The target, a YhcH/YjgK/YiaL family protein from Acidaminobacter, has the sequence: MIFGNLNNTGSESTYPEPVRKALAYLKDNDMLAMQAGVYEIDGKMMYVQVIDTNTNHKENKRPEVHKNYVDLQYSPAGNELIGFVPDLGNFGSQEGYIEERDILFYDHVENEVLLNMTPGCFAVFFPWDVHRPACAVNEPAPVRKIVMKLHMSLFK

The starting design, an 86-residue minibinder, has the sequence: RRSIREELRELIRLLEEAADDPDRYFDAFFALIRLARRFREEADEGDDPEAEEAADFLNEIAQDWKYLSPEELAEAVEEYLERLER

Modelled complex:
Amino acid sequence: MIFGNLNNTGSESTYPEPVRKALAYLKDNDMLAMQAGVYEIDGKMMYVQVIDTNTNHKENKRPEVHKNYVDLQYSPAGNELIGFVPDLGNFGSQEGYIEERDILFYDHVENEVLLNMTPGCFAVFFPWDVHRPACAVNEPAPVRKIVMKLHMSLFK
Amino acid sequence: RRSIREELRELIRLLEEAADDPDRYFDAFFALIRLARRFREEADEGDDPEAEEAADFLNEIAQDWKYLSPEELAEAVEEYLERLER
Repeated sequence: MIFGNLNNTGSESTYPEPVRKALAYLKDNDMLAMQAGVYEIDGKMMYVQVIDTNTNHKENKRPEVHKNYVDLQYSPAGNELIGFVPDLGNFGSQEGYIEERDILFYDHVENEVLLNMTPGCFAVFFPWDVHRPACAVNEPAPVRKIVMKLHMSLFK
Repeated sequence: RRSIREELRELIRLLEEAADDPDRYFDAFFALIRLARRFREEADEGDDPEAEEAADFLNEIAQDWKYLSPEELAEAVEEYLERLER
């Protein structure tokens, strides 16, 4: 897992090349001005979701992992918490892995840390990083969030 | 493709064919987002309110596709198409 802020230029040289490419995209585009939707950067290998949604209380959000894609989640305006815990292979899931959507929802996780996604913050979640997105800071509220999908084959 | 309605019918077919096939669903999802982009380009180029509305709709349902089955996504597109045909 990586947690950083776009305004910090000192750390980017340590990131994998696909992450640096994704961060460059976020710097080159006004993510607040873009219309909500899905934008391809490199077809199915790398694409961007510009999402307008509402946060909810943590207990109404489900922790998730992905198998084939890395998530880079970015907060242009803040007002979101994202839960995080390393996947130890011992959390339960009634639904199991949903292949057509590349997602596994866990029923419950333990030892979760809440990441405060203040303006400019980004977090990178690999397939072994459990994350609970769109948690309310205080009360449920509208949020713009960016989810970049980076295919695992890019990380060779 | 020619008309918004024809393109939406084709998308519905792709989603229905994907009902039991994860690879086809992911392909249909990408067909959906490419269609939304194409409608957006047509709206920007020609000041086309119908293409703009269709692009907005497709982008909206794309935001939550991970929570929707292929059947649910096809139903959403079909309902939208029915509104256009009224």

The site spans several target strands and a nearby helix. Binder helix 2 lies against target Val38, Glu40, Lys44 and Tyr47, while helix 3 reaches target Ile51, Glu64, Arg101 and Phe105. All structures and outcomes described here are computed rather than measured. Mutations are made in the binder, each time on the best sequence so far, called the working design.

Design 1 changes phenylalanine 26 to tryptophan and aspartate 27 to glutamate, and scores far below the starting design. Originally, Phe26 rests against target Lys44, Tyr47 and Tyr69, and Asp27 forms a salt bridge with that lysine. The larger side chains may fit poorly, but the mutant cannot be placed reliably, so its contacts are unknown.

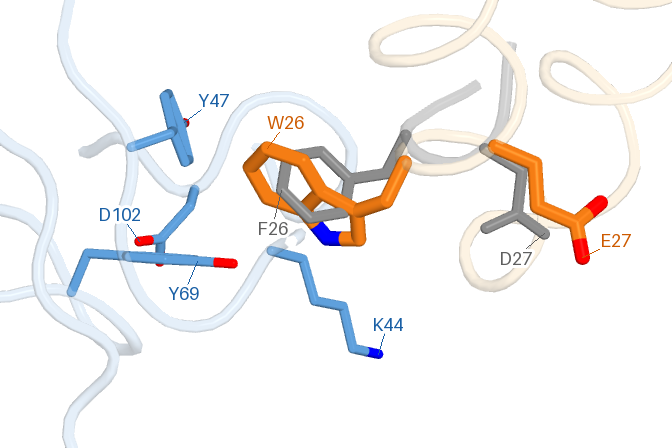
Phenylalanine 26 to tryptophan and aspartate 27 to glutamate (old side chains gray, new orange), with target Lys44, Tyr47 and Tyr69 (blue). The close-ups each come from a single predicted structure, whose polar contacts are dashed; the text goes by what most predictions agree on, which may be fewer bonds.

Design 2 takes phenylalanine 26 to leucine and phenylalanine 30 to tryptophan, and the modelled interface deteriorates sharply. Phe30 ordinarily lies beside Phe26, covering target Glu40, Gly43, Lys44 and Tyr47. With both rings replaced, no dependable binding arrangement emerges, and the two effects cannot be separated.

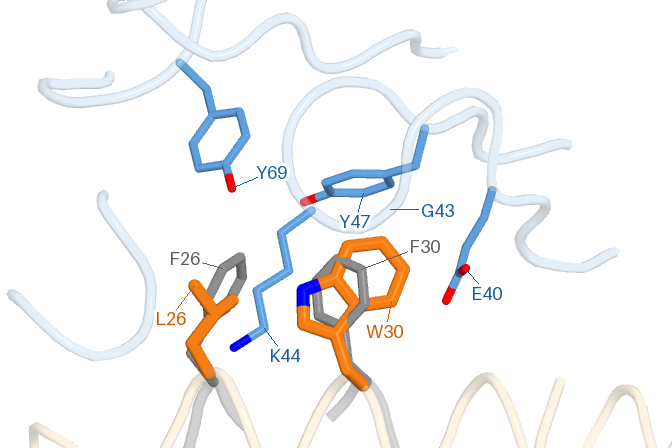
Phenylalanine 30 to tryptophan and phenylalanine 26 to leucine, with target Glu40, Lys44, Tyr47 and Tyr69.

With lysine 66 to glutamine and leucine 81 to methionine, design 3 scores far above the start and becomes the working design. Lys66 forms a salt bridge with target Glu64. Gln66 gives this up, keeps its backbone hydrogen bond to target Arg101, and adds hydrogen bonds to target Lys149 and the backbone of target Arg101 and Asp102. A neutral amide can both donate and accept, which plausibly suits these partners. Binder Phe29 also gains contact with target Tyr47, and binder Tyr67 with target Glu64. Residue 81 stays off the interface, although its contribution is not isolated.

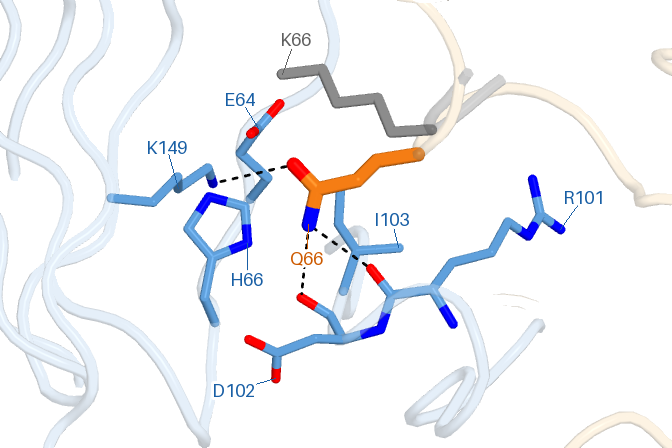
Lysine 66 to glutamine, with target Glu64, Arg101, Asp102 and Lys149.

Design 4 combines asparagine 59 to glycine, glutamate 60 to asparagine and glutamine 63 to threonine; the modelled interface improves, and all three are carried forward. Positions 59 and 63 lose hydrogen bonds to the target backbone, and Gly59 and Asn60 only graze the surface. Thr63 keeps contact with target Ile51 and adds Gly37. Elsewhere, binder Phe29 reaches target Val38, binder Ile33 meets target Glu40, and binder Trp65 hydrogen-bonds to target Gln49, while binder Arg40 loses its bond to target Gln35. Smaller side chains may let the helices settle closer.

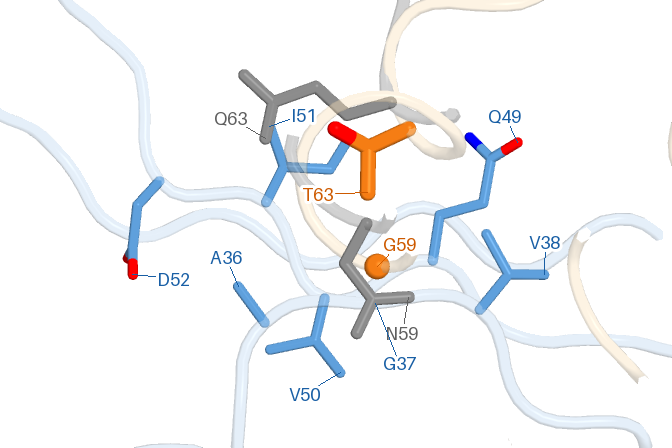
Glutamine 63 to threonine and asparagine 59 to glycine, with target Ala36, Gly37, Ile51 and Asp52.

Design 5, with glutamate 42 to methionine and aspartate 56 to arginine, scores about level with the working design and is not kept. Residue 42 makes no lasting target contact in either form. Arg56 only brushes target Gln35, to which Asp56 hydrogen-bonds, suggesting that this bond matters little.

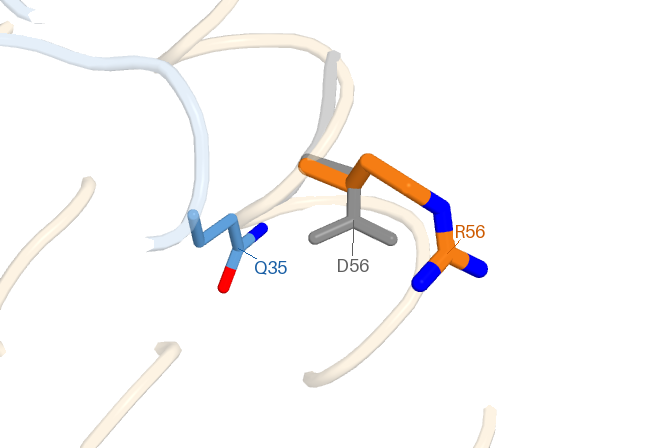
Aspartate 56 to arginine, with target Gln35.

In design 6, arginine 24 to leucine, glutamate 52 to alanine and serine 69 to threonine make little difference and are set aside. Positions 24 and 52 stay clear of the target, and Thr69 drops the serine's faint contact with target Arg101. The bond from binder Trp65 to target Gln49 disappears without evident cost.

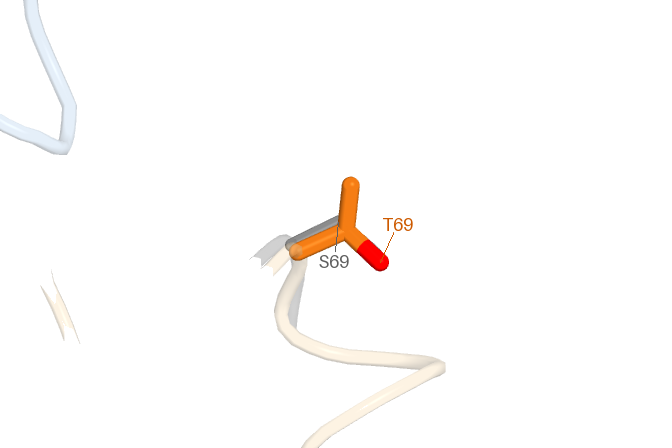
Serine 69 to threonine, with no target residue near enough to draw.

Design 7 pairs aspartate 47 to glycine with aspartate 56 to arginine and roughly matches the working design, which stays. Binder position 47 is in a loop without steady target contact. Arg56 leans on target Gln35 in place of the aspartate's hydrogen bond, so either charge appears acceptable here.

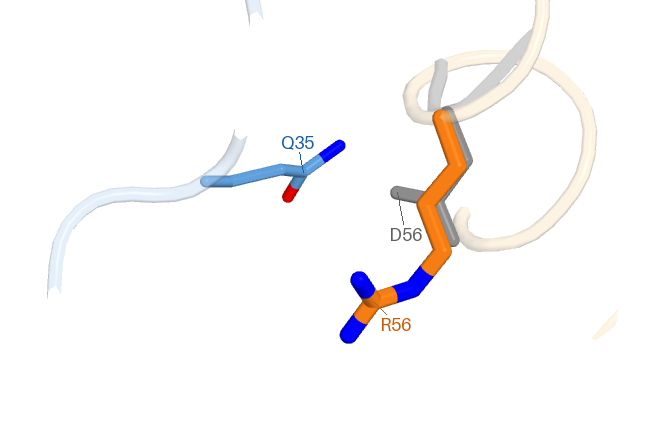
Aspartate 56 to arginine, beside target Gln35.

Design 8 introduces phenylalanine 29 to tryptophan and tryptophan 65 to asparagine, and scores far below the working design. Trp29 retains the contacts with target Val38 and Tyr47. Asn65, however, loses both the hydrogen bond to target Gln49 and the packing against target Arg101, and binder Ile33 and Tyr67 shed contacts too. Removing the broad ring at 65 is a likely cause, though extra bulk at 29 may contribute.

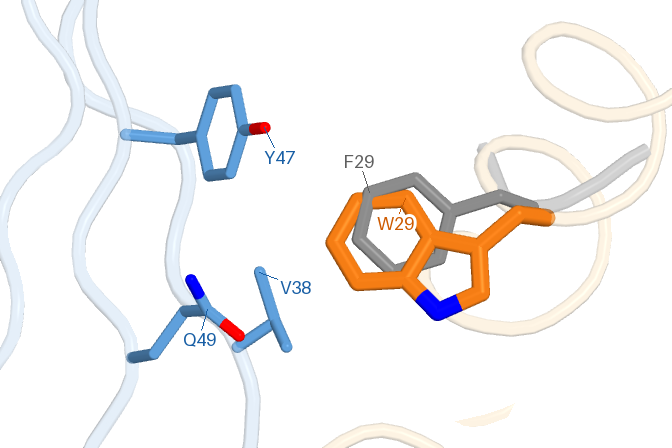
Phenylalanine 29 to tryptophan, with target Val38, Tyr47 and Gln49.

With phenylalanine 29 to alanine, asparagine 60 to methionine and serine 69 to glutamine, the modelled interface of design 9 deteriorates. Ala29 no longer reaches target Val38 or Tyr47, and neighbouring binder residues Phe26, Phe30 and Ile33 each lose some packing. Positions 60 and 69 remain marginal, which suggests that the missing ring leaves a gap in the hydrophobic patch.

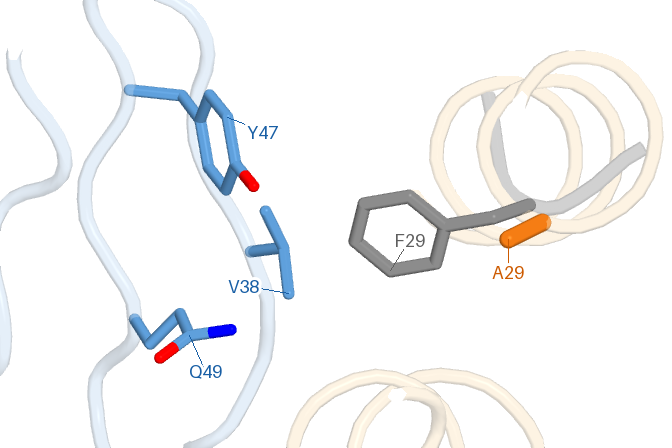
Phenylalanine 29 to alanine, with target Val38, Tyr47 and Gln49.

Design 10 carries aspartate 27 to glutamate, phenylalanine 29 to asparagine and aspartate 56 to lysine, and falls far below the working design. Glu27 preserves the salt bridge to target Lys44. Asn29 loses target Val38 and Tyr47, Lys56 loses target Gln35, and binder Phe26, Ile33 and Trp65 give up contacts. A small polar group at 29 probably serves this patch poorly, although the mutation is not tested alone.

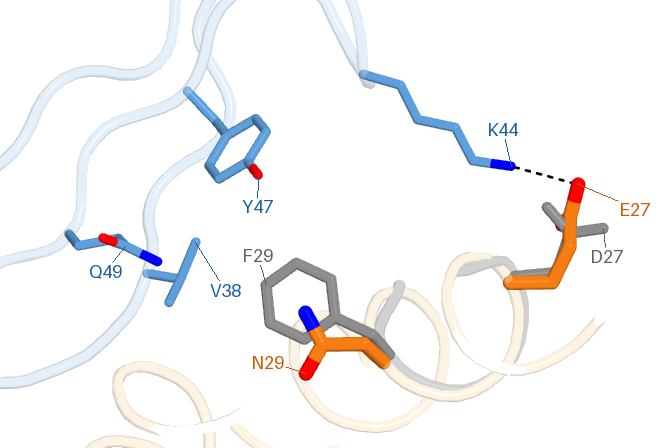
Phenylalanine 29 to asparagine and aspartate 27 to glutamate, with target Val38, Lys44 and Tyr47.

Design 11 changes arginine 40 to glutamate, glutamine 66 to lysine and leucine 68 to isoleucine, and the modelled interface deteriorates greatly. The restored Lys66 lacks the glutamine's side-chain hydrogen bonds and sits close to target Lys149, where the positive charges likely repel. Binder Tyr67 also loses packing on target Glu64 and Ile103. Positions 40 and 68 make glancing contact at most, so the result points toward position 66, in agreement with design 3.

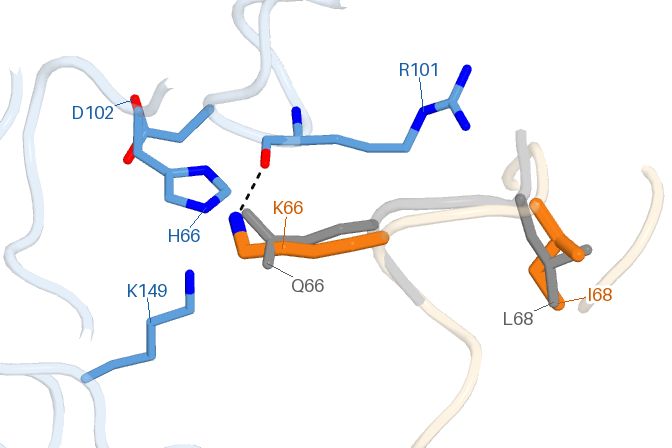
Glutamine 66 to lysine and leucine 68 to isoleucine, with target Arg101, Asp102 and Lys149.

Isoleucine 33 to valine and glutamate 42 to methionine leave design 12 on a par with the working design, and neither is retained. The shorter Val33 keeps contact with target Val38 but not Glu40, while Met42 stays off the interface. Binder Phe26 loses target Tyr47 and binder Trp65 loses target Gln49, both apparently tolerable here.

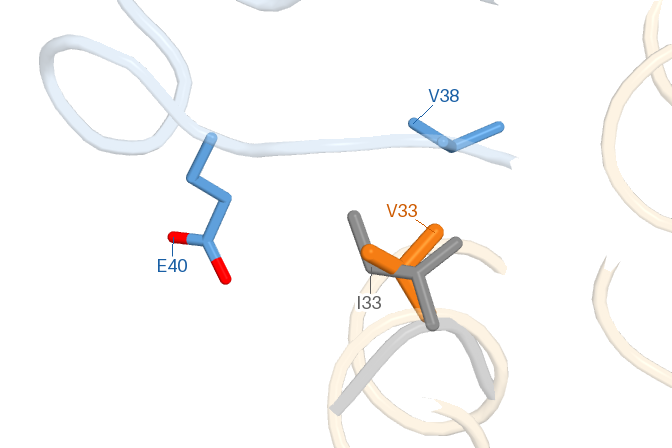
Isoleucine 33 to valine, with target Val38 and Glu40.

Design 13 takes isoleucine 33 to leucine and tyrosine 67 to glutamate, and scores far below the working design. Leu33 contacts target Val38, as the tolerated valine does. Tyr67 hydrogen-bonds to target Glu64 and lies against target Ile103 and Phe105; Glu67 loses all this and brings a negative charge beside that glutamate. The backbone of binder Gln66 also releases target Arg101. Lost ring packing and repulsion offer the likeliest explanation.

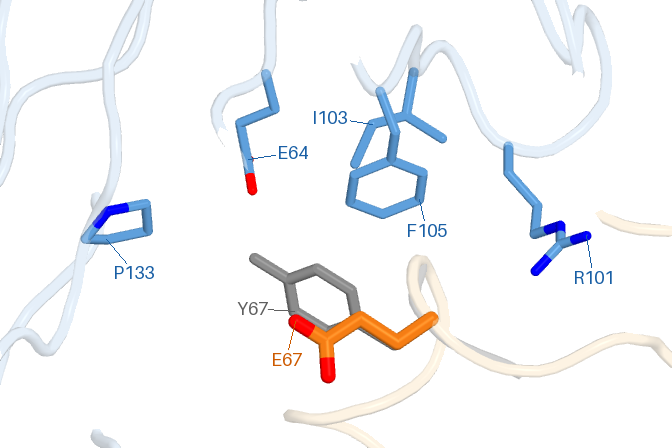
Tyrosine 67 to glutamate, with target Glu64, Ile103 and Phe105.

In design 14, arginine 1 to glycine and tyrosine 80 to phenylalanine leave the modelled interface essentially unchanged, and the working design stands. Neither the chain's first residue nor this helix 4 position engages the target steadily, before or after mutation.

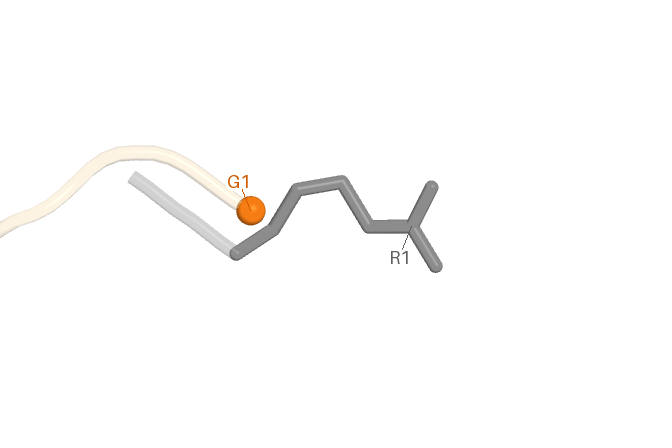
Arginine 1 to glycine, with no target residue within drawing range.

Design 15, with asparagine 60 to valine and threonine 63 to asparagine, scores about the same as the working design and is not adopted. Val60 loses a faint contact with target Ala36. Asn63 keeps the packing on target Gly37 and Ile51 and adds hydrogen bonds to target Gln49 and the backbone of target Val50. Binder Trp65 meanwhile loses its bond to that glutamine. The contacts do not explain why the added bonds bring no gain.

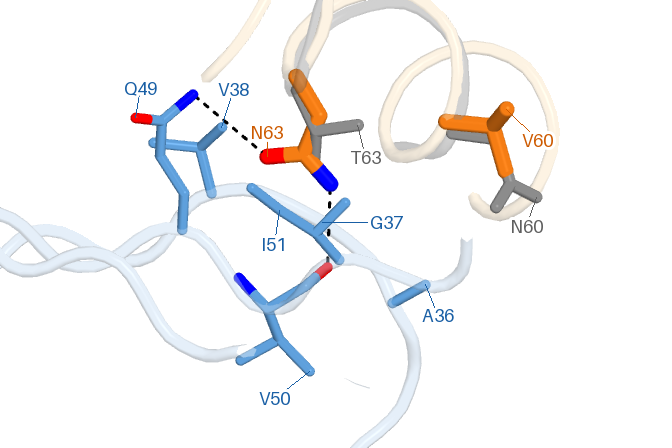
Threonine 63 to asparagine and asparagine 60 to valine, with target Ala36, Gly37, Gln49, Val50 and Ile51.

When design 16 changes phenylalanine 26 to tyrosine and glutamine 66 to asparagine, the modelled interface deteriorates steeply. Tyr26 keeps target Tyr69 but loses target Lys44 and Tyr47. Asn66 still bonds to the backbone of target Arg101 but misses target Asp102 and Lys149. Both mutations look conservative, yet the added hydroxyl may displace the ring, and the shorter amide may lack the necessary reach.

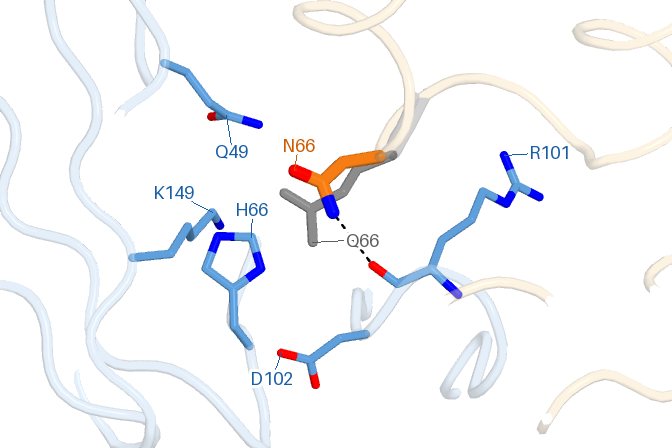
Glutamine 66 to asparagine, with target Arg101, Asp102 and Lys149.

Design 17 combines phenylalanine 26 to leucine, threonine 63 to tyrosine and leucine 68 to tryptophan, and scores far below the working design. Leu26 loses target Tyr47, Tyr63 loses target Gly37 and Ile51, and position 68 still only skims target Arg101. Binder Trp65 switches its hydrogen bond from target Gln49 to target Tyr47, and binder Gln66 loses its bond to the backbone of target Arg101. The tyrosine may be too bulky for its place, but no single mutation can be blamed.

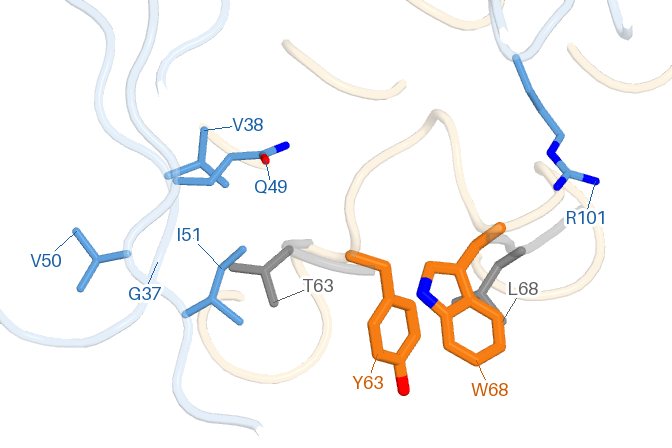
Threonine 63 to tyrosine and leucine 68 to tryptophan, with target Gly37, Ile51 and Arg101.

Design 4 is the best overall, scoring far above the start with a confidently predicted interface. It carries Gly59, Asn60, Thr63, Gln66 and Met81, and has the sequence: RRSIREELRELIRLLEEAADDPDRYFDAFFALIRLARRFREEADEGDDPEAEEAADFLGNIATDWQYLSPEELAEAVEEYMERLER

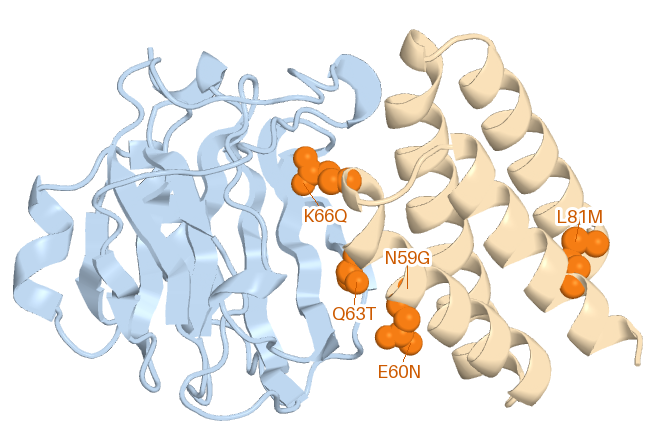
The final complex, with the target pale blue, the binder pale orange and side chains that differ from the start as orange spheres.

The predictions favor a binder whose helix 2 covers target Val38, Tyr47 and their neighbours with phenylalanines at 26, 29 and 30 and isoleucine or valine at 33. Flanking salt bridges join binder Asp27 to target Lys44 and binder Arg34 to target Glu40. On helix 3, they favor compact threonine or asparagine at 63, tryptophan at 65 against target Arg101, glutamine at 66 reaching the target backbone and Lys149, and tyrosine at 67 against target Glu64, Ile103 and Phe105. Peripheral binder positions such as 42, 56 and 60 appear permissive. The predictions disfavor designs that replace Phe26, shrink residue 29, 65 or 66, put a large ring at 63, or place a like charge beside target Lys149 or Glu64.